# Reading a nanobody interface on ribonuclease VapC

The target is the bacterial ribonuclease VapC: MSTVLLDTNIVSYLFKRDTRADIYAEHLRNRELAIAVMTVAELFQWAAVRRWGEARIARLEQHLEHYTALPVDIDTCRQWATVRASRSDVGLPISPQDAWIAATALRYRLPLVTHNPDDFQQIPGLTVITEA

The starting binder is a nanobody (VHH): QVQLVETGGGLVQAGGSLRLSCAASGNISSIGLMGWFRQAPGKQRELVAAIFRSGNADYADSVKGRFTISRDNTKGSVYLQMNSLKPEDTAVYYCAAHSPGRLFWSWAYWGRGTQVTVSS

The two are predicted to dock like this:
Amino acid sequence: MSTVLLDTNIVSYLFKRDTRADIYAEHLRNRELAIAVMTVAELFQWAAVRRWGEARIARLEQHLEHYTALPVDIDTCRQWATVRASRSDVGLPISPQDAWIAATALRYRLPLVTHNPDDFQQIPGLTVITEA
Amino acid sequence: QVQLVETGGGLVQAGGSLRLSCAASGNISSIGLMGWFRQAPGKQRELVAAIFRSGNADYADSVKGRFTISRDNTKGSVYLQMNSLKPEDTAVYYCAAHSPGRLFWSWAYWGRGTQVTVSS
């Protein structure tokens, strides 16, 4: 068994039971699933923007129990700065949100599962798993 | 709902070895990340090693190659094998577990600590 980090969109597909989740099943089967704190924040932002009621928020919170939400420490912050600087140096700026996801994957040495691999291109040391 | 108890600390000469054990009890089946922290007098508590349920492990640079973390998911135990000990490793060592659950993504459970003293 190994551990993988999931991008926010993969978690949303699993929560909604989107058919795109099915194409990732073999990458997730029998693995420990981790997420960044930024993914948790983005999912709650989604709930807030859509004005979810109390019951649907509770279902999201219950769904999040399937994942290990990884702590942020100073070394994660150093990875974030490096990721953002290195992408800027090659003319491919990365959003702050995606940089937190990439930094978490790098900090804990986990491959990242994403449906948007272009967002994570040219990040040294990052292993990307995708079916996009 | 998780209790952590450390054993195995003590006094050892520099160059020696110790093996720390941490027994976890309670609702432990969902804990994804466990680890060891240490705190020397006058210093901030620092992460020494962390281990996922999968067995993936991470180490502070200061202990890489000398310390090995391992985990028995069936027993709910985590271990720290400490080799080539240095006086700088002298600290109280704490077992910790990441919180499973909707509101916590931090180190929520802590043991009482076990003293490790490395004499020169």

The site combines the target's N-terminus and strand residues Thr3 and Glu32, helical residues including Val37, Val40, Glu61 and Glu65, the loop from Tyr67 to Pro71, and the stretch from Arg107 to Leu110. The nanobody meets it mainly through CDR2 and CDR3. Numbering runs sequentially along each chain, without an antibody scheme.

All structures and binding effects here are computed, not measured. Each round makes substitutions in the best design so far, the incumbent, and is compared with it.

## Round 1: N56T and R102N

Together, N56T in CDR2 and R102N in CDR3 rank worse. In the incumbent, Asn56 grazes target Ser2, Thr3 and Leu110, while Arg102 forms a salt bridge with target Glu61. Neutral asparagine cannot keep that bridge, but the variant has no reliable placement, and neither substitution can be singled out.

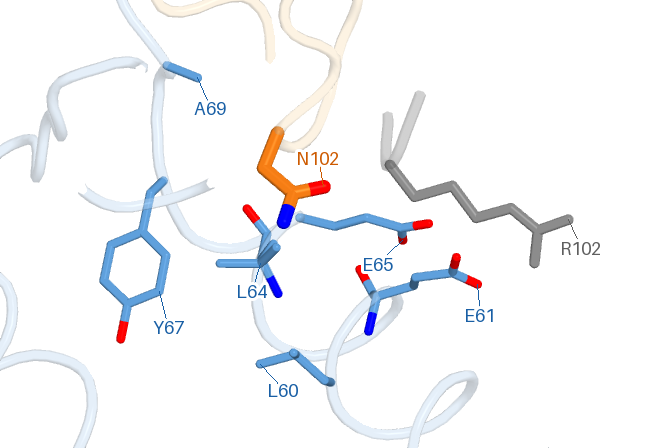
R102N near target Glu61, Leu64 and Glu65, laid onto the earlier pose, with the old side chain gray, the new one orange and target residues blue. In every panel, a dashed line is a polar contact in that particular model; the text counts only contacts that most of the models share.

## Round 2: H98K

H98K in CDR3 is expected to hurt. His98 donates a hydrogen bond to the backbone of target Ala69 and rests against Ala69 and Pro71. Flexible lysine may replace the ring poorly in this setting, though the model finds no dependable pose to check that against.

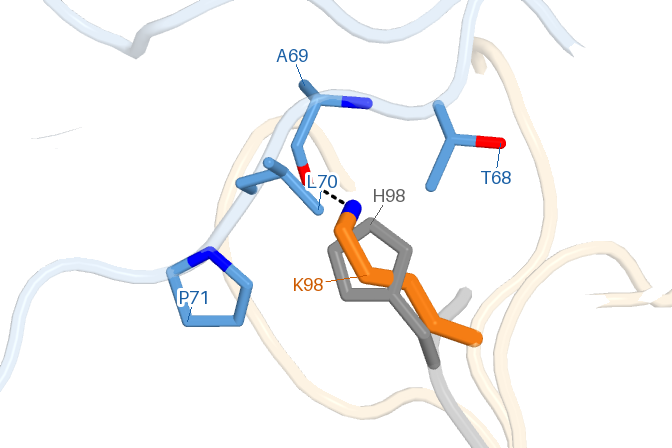
H98K beside target Thr68, Ala69, Leu70 and Pro71.

## Round 3: W105L

With W105L in CDR3, the modelled interaction gets weaker. Trp105 covers a nonpolar patch made of target Val37, Val40 and Ala69. Leucine is also hydrophobic but probably too small to span it, and the binder's placement becomes uncertain.

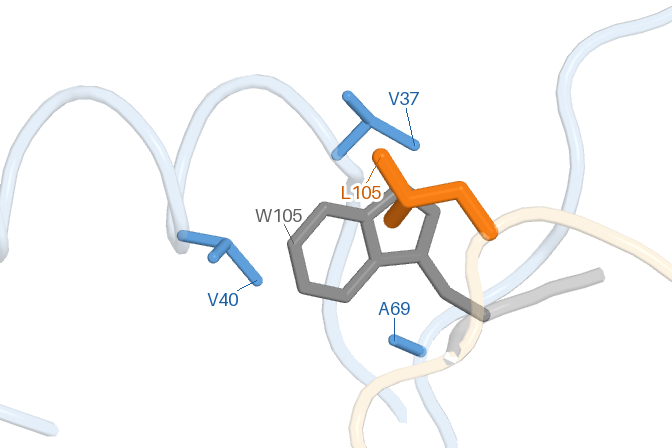
W105L at target Val37, Val40 and Ala69.

## Round 4: D58I

D58I in CDR2 ranks better and becomes the incumbent. Asp58 forms salt bridges with target Arg107 and Arg109; Ile58 instead lies against Tyr108 and Arg109. Exposed salt bridges often gain little because water competes for both charges, so covering an aromatic ring and arginine's carbon chain may be worth more. The gain comes even though the binder's Trp105 loses touch with target Val37.

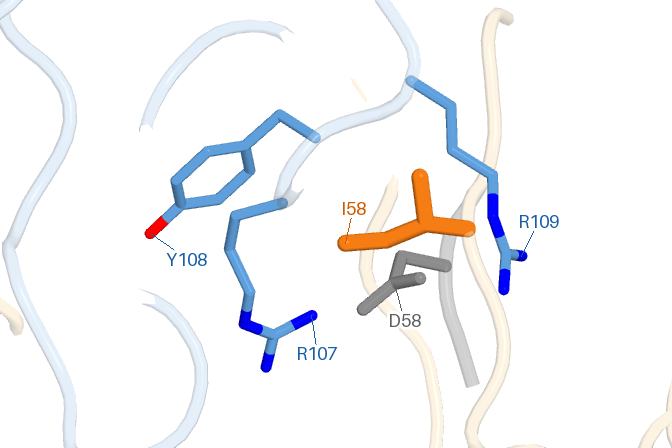
D58I beside target Arg107, Tyr108 and Arg109.

## Round 5: S54T

S54T in CDR2 makes binding less likely, by the model. Ser54 nestles against target Met1 and Ser2, hydrogen-bonds to Thr3 and makes a backbone hydrogen bond with Glu32. Threonine keeps the hydroxyl but adds a methyl group. No convincing pose emerges, which suggests there is little spare room.

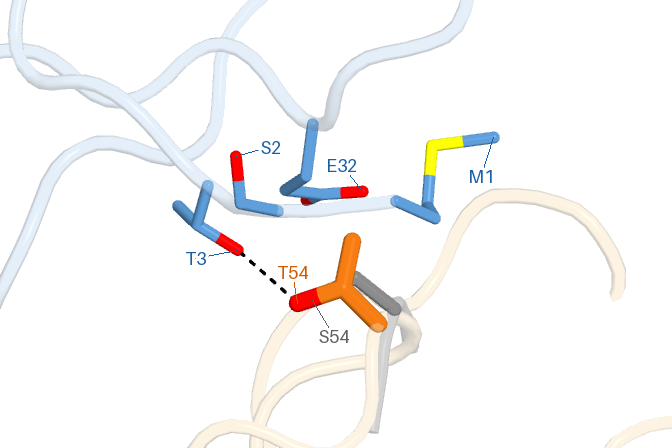
S54T among target Met1, Ser2, Thr3 and Glu32.

## Round 6: G32P

G32P in CDR1 ranks far worse. Gly32 only brushes target Glu32 and Thr68, so lost contacts hardly explain the drop. Proline restricts the backbone and removes its amide hydrogen, which may distort the loop, but the predicted complex is too uncertain to tell.

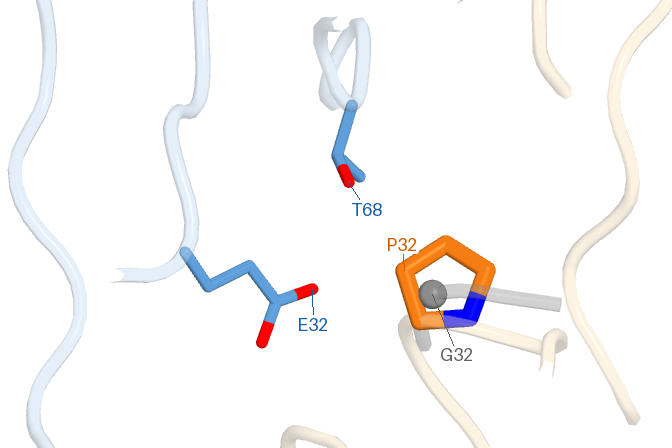
G32P near target Glu32 and Thr68.

## Round 7: F52H and S54W

Combining F52H and S54W in CDR2 makes the modelled interaction much weaker. Phe52 sits among target Thr3, Glu32, Leu70, Tyr108 and Leu110, a largely nonpolar setting that may suit histidine less well. Tryptophan meanwhile puts a bulky ring in Ser54's snug place by the target's N-terminus. Either could be responsible, and the model cannot settle on a pose.

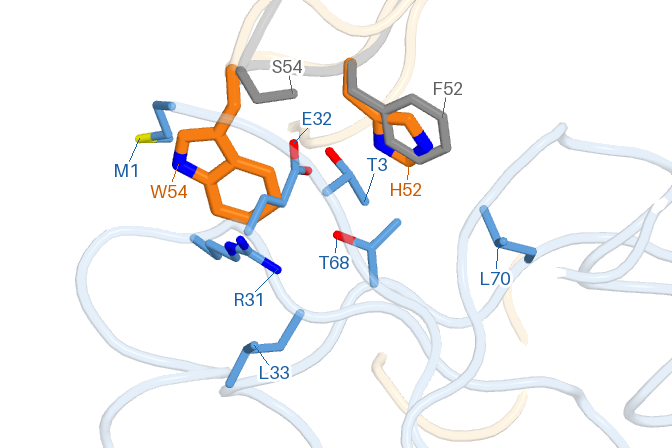
F52H and S54W near target Met1, Thr3, Glu32 and Leu70, laid onto the earlier pose.

## Round 8: W107E

W107E in CDR3 ranks about the same, so the incumbent stays. Trp107 leans on target Pro71, whereas Glu107 makes no lasting contact. The binder's Leu33 and Trp105 now meet Pro71, and its Leu103 reaches target Val37, although Trp105 leaves Ala69. These shifts may compensate for the missing ring.

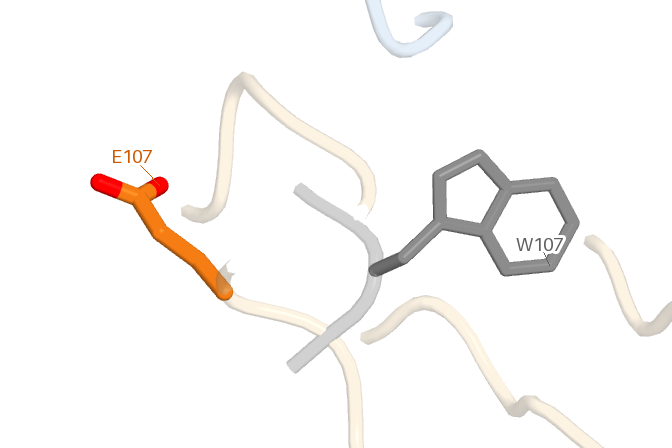
W107E with the old binder laid onto the new pose, and no target residue close enough to draw.

## Round 9: N56T

On its own, N56T leaves the predicted interaction essentially unchanged and is not kept. Like asparagine, threonine only skims target Ser2, Thr3 and Leu110. Elsewhere, the binder's Phe104 replaces Trp105 against target Ala69. This casts suspicion on R102N in round 1, although the background now includes Ile58.

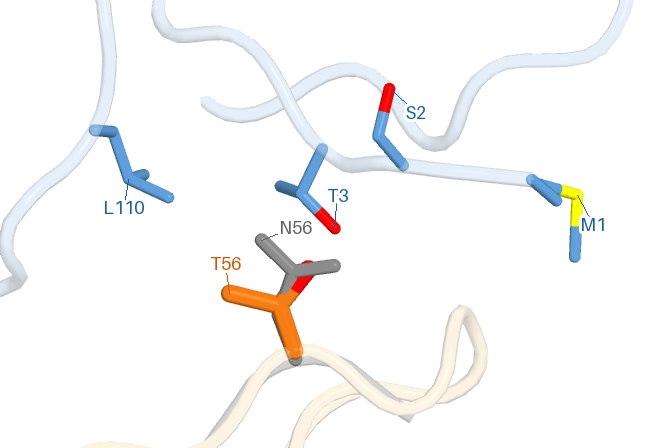
N56T near target Met1, Ser2, Thr3 and Leu110.

## Round 10: G32D and R102Q

G32D with R102Q is expected neither to help nor to hurt, and the incumbent stands. Unlike glycine, Asp32 hydrogen-bonds to target Thr68, but it also presses its negative charge against target Glu32. The binder's Arg53 gains a salt bridge to that glutamate, perhaps offsetting the repulsion, while Phe52 loses contact with it. Arg102 by now only grazes target Glu61 and Glu65, so little is given up when Gln102 holds no stable contact.

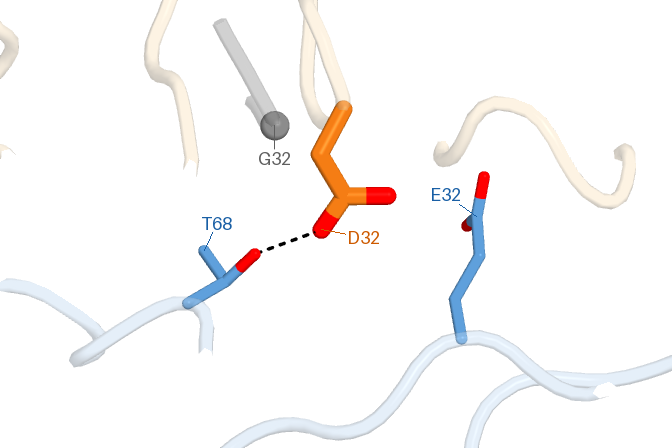
G32D beside target Glu32 and Thr68.

## Round 11: S54K

S54K ranks far worse. A positive charge near target Glu32 might look attractive, but lysine is much longer than the serine tucked against Met1, Ser2 and Thr3. The variant cannot be placed with confidence. As with threonine, crowding is a plausible cause.

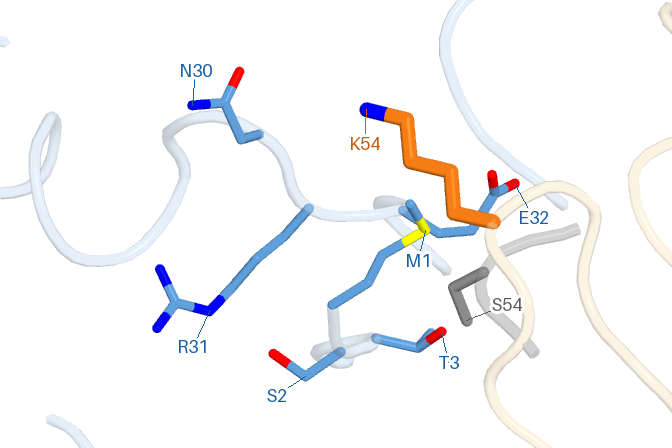
S54K near target Met1, Ser2, Thr3 and Glu32.

## Round 12: L33I

L33I in CDR1 makes no real difference to the ranking and is set aside. Leu33 lies loosely by target Thr68, Leu70, Pro71 and Tyr108. Ile33 settles against Tyr108, while the binder's Trp105 loses target Ala69. The two similar hydrophobic side chains appear interchangeable here.

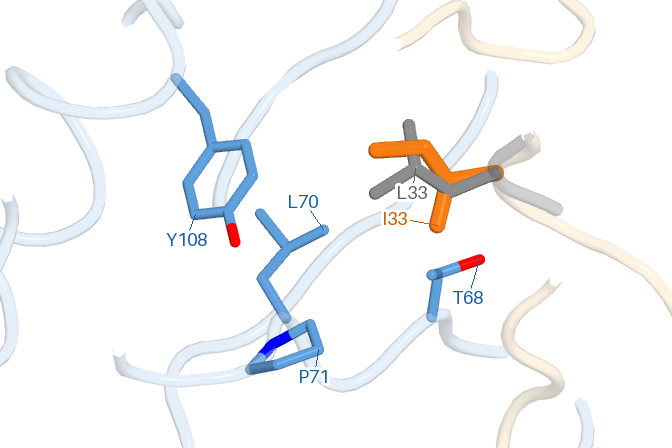
L33I near target Thr68, Leu70, Pro71 and Tyr108.

## Round 13: H98K and G101R

H98K and G101R in CDR3 together strengthen the modelled interaction, and both are carried forward. Lys98 stays against target Ala69 but gives up histidine's hydrogen bond and Pro71 contact. Gly101 lies at the edge of target Glu65, and Arg101 finds no steady partner. Elsewhere, the binder's Leu103 meets target Glu61 and Trp105 regains Val37.

The new side chains' own contacts do not explain the gain. CDR3 may sit differently, or extra positive charge may suit the nearby glutamates. Since H98K alone ranks worse in the starting design, its effect seems to depend on context.

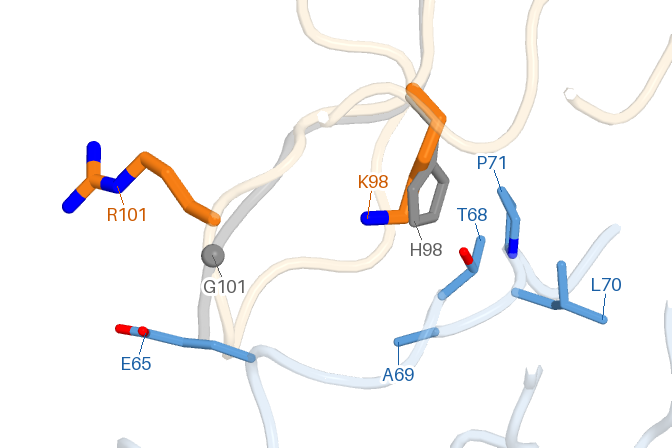
H98K and G101R near target Glu65, Thr68, Ala69 and Pro71.

## Round 14: R102S

R102S is expected to help and gives a new incumbent. Arg102 merely rests against target Glu65. Ser102 fits against Leu64 and Glu65, hydrogen-bonds to the backbone of Leu64 and Tyr67, and adds a backbone hydrogen bond with Glu65. The binder's Arg101 now forms a salt bridge with Glu65. The short serine probably lets the loop approach the end of the target helix, where exposed backbone groups offer partners.

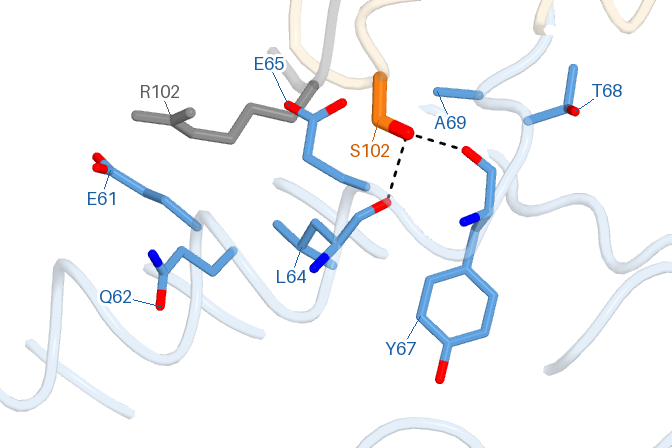
R102S beside target Leu64, Glu65 and Tyr67.

## Round 15: N56H

N56H ranks far better and is carried forward. Asn56 has only glancing contact with target Ser2, Thr3, Arg109 and Leu110. His56 hydrogen-bonds to the backbone of Tyr108 and Arg109 and lies against Arg109 and Leu110. Its ring offers both polar nitrogens and a flat surface, apparently filling a space that asparagine and threonine leave unused.

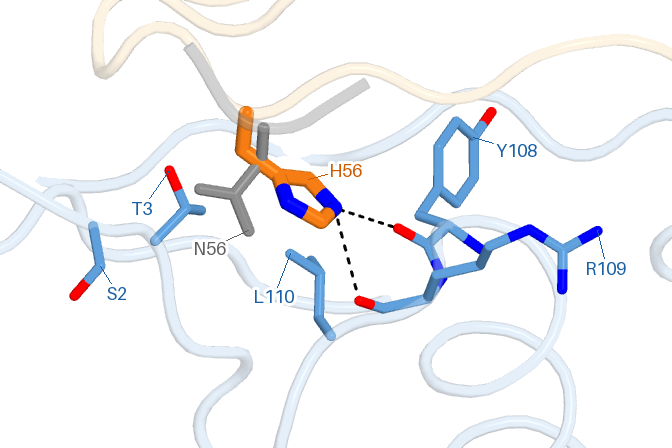
N56H beside target Tyr108, Arg109 and Leu110.

## Round 16: S102N

With S102N, the design is less likely to bind, by the model. Asn102 touches target Leu64 and hydrogen-bonds to the backbone of Ala69, but loses serine's bonds to Leu64, Glu65 and Tyr67. The binder's Leu103 gains contact with target Phe44, evidently not enough to compensate. The larger amide seems to fit the helix end less well, so serine stays.

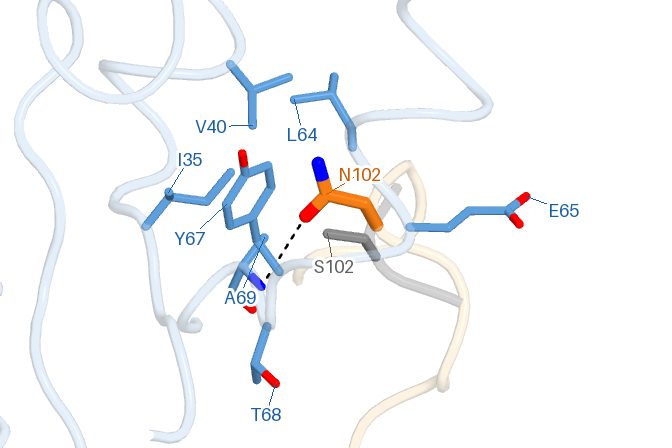
S102N near target Leu64, Glu65, Tyr67 and Ala69.

## Round 17: S54G

S54G ranks level with the incumbent and is not adopted. Glycine gives up serine's hydrogen bonds and retains only faint contact with target Met1 and Glu32. Since shrinking the residue is tolerated while every larger replacement ranks worse, small size probably matters more than the hydroxyl.

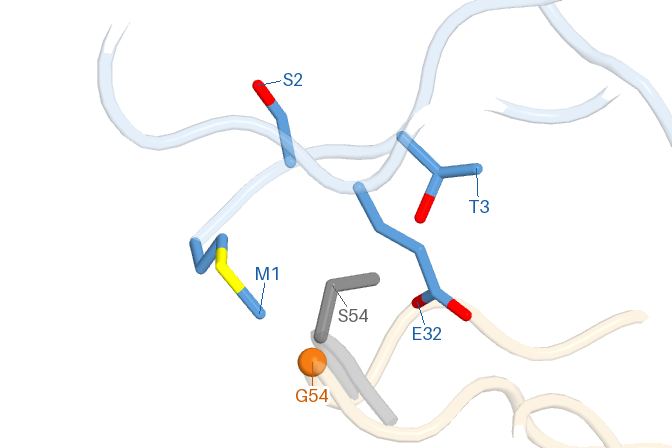
S54G near target Met1, Ser2, Thr3 and Glu32.

## Round 18: G32D and R53L

G32D in CDR1 with R53L in CDR2 is expected to hurt greatly. Asp32 again adds a hydrogen bond to target Thr68, and Leu53 keeps arginine's backbone bond with target Glu32. However, Ile58 loses target Arg109, Lys98 loses Thr68, and Ser102 loses its backbone bond with Glu65. Leucine also cannot supply the salt bridge that accompanies Asp32 in round 10. That may leave neighbouring negative charges unbalanced, but neither substitution is tested alone.

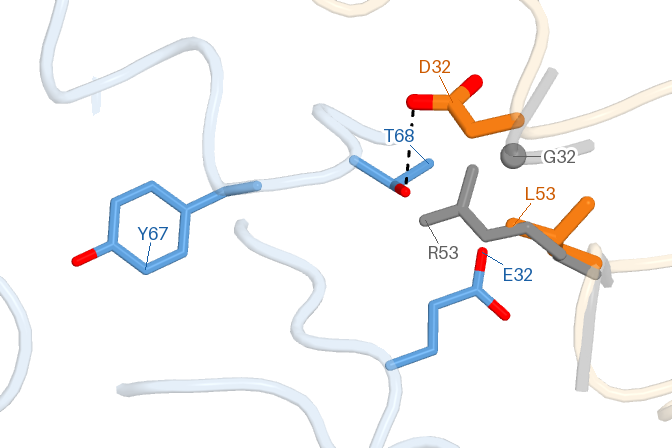
G32D and R53L near target Glu32, Tyr67 and Thr68.

## The resulting design

The best design is the incumbent from round 15, carrying N56H, D58I, H98K, G101R and R102S. It ranks far better than the start, and its interface is predicted with confidence.

Its sequence is: QVQLVETGGGLVQAGGSLRLSCAASGNISSIGLMGWFRQAPGKQRELVAAIFRSGHAIYADSVKGRFTISRDNTKGSVYLQMNSLKPEDTAVYYCAAKSPRSLFWSWAYWGRGTQVTVSS

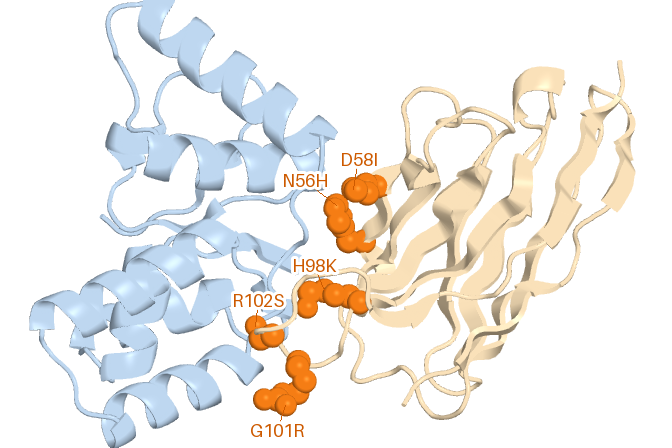
The whole final complex, with the target pale blue, the binder pale orange and side chains that differ from the start as orange spheres.

## What VapC wants from a binder

In CDR2, the predictions favor histidine at position 56 to engage the backbone of target Tyr108 and Arg109, and hydrophobic isoleucine over aspartate at 58. Position 54 should stay small, as serine or glycine. Phe52 contributes broad nonpolar contact and Arg53 a backbone bond to target Glu32; both are worth retaining, though neither is changed alone.

In CDR3, they favor serine at 102 for the backbone around target Leu64 to Tyr67, and large, aromatic Trp105 over target Val37 and Ala69. Lys98 and Arg101 are supported as a pair, with Arg101 ultimately bridging to target Glu65. The binder's Trp107 appears replaceable, and its position 33 accepts leucine or isoleucine.

The predictions argue against proline at binder position 32, anything larger than serine at 54, asparagine at 102, leucine at 105, and G32D combined with R53L. Overall, they favor side chains sized to fit closely and reach the target's exposed backbone.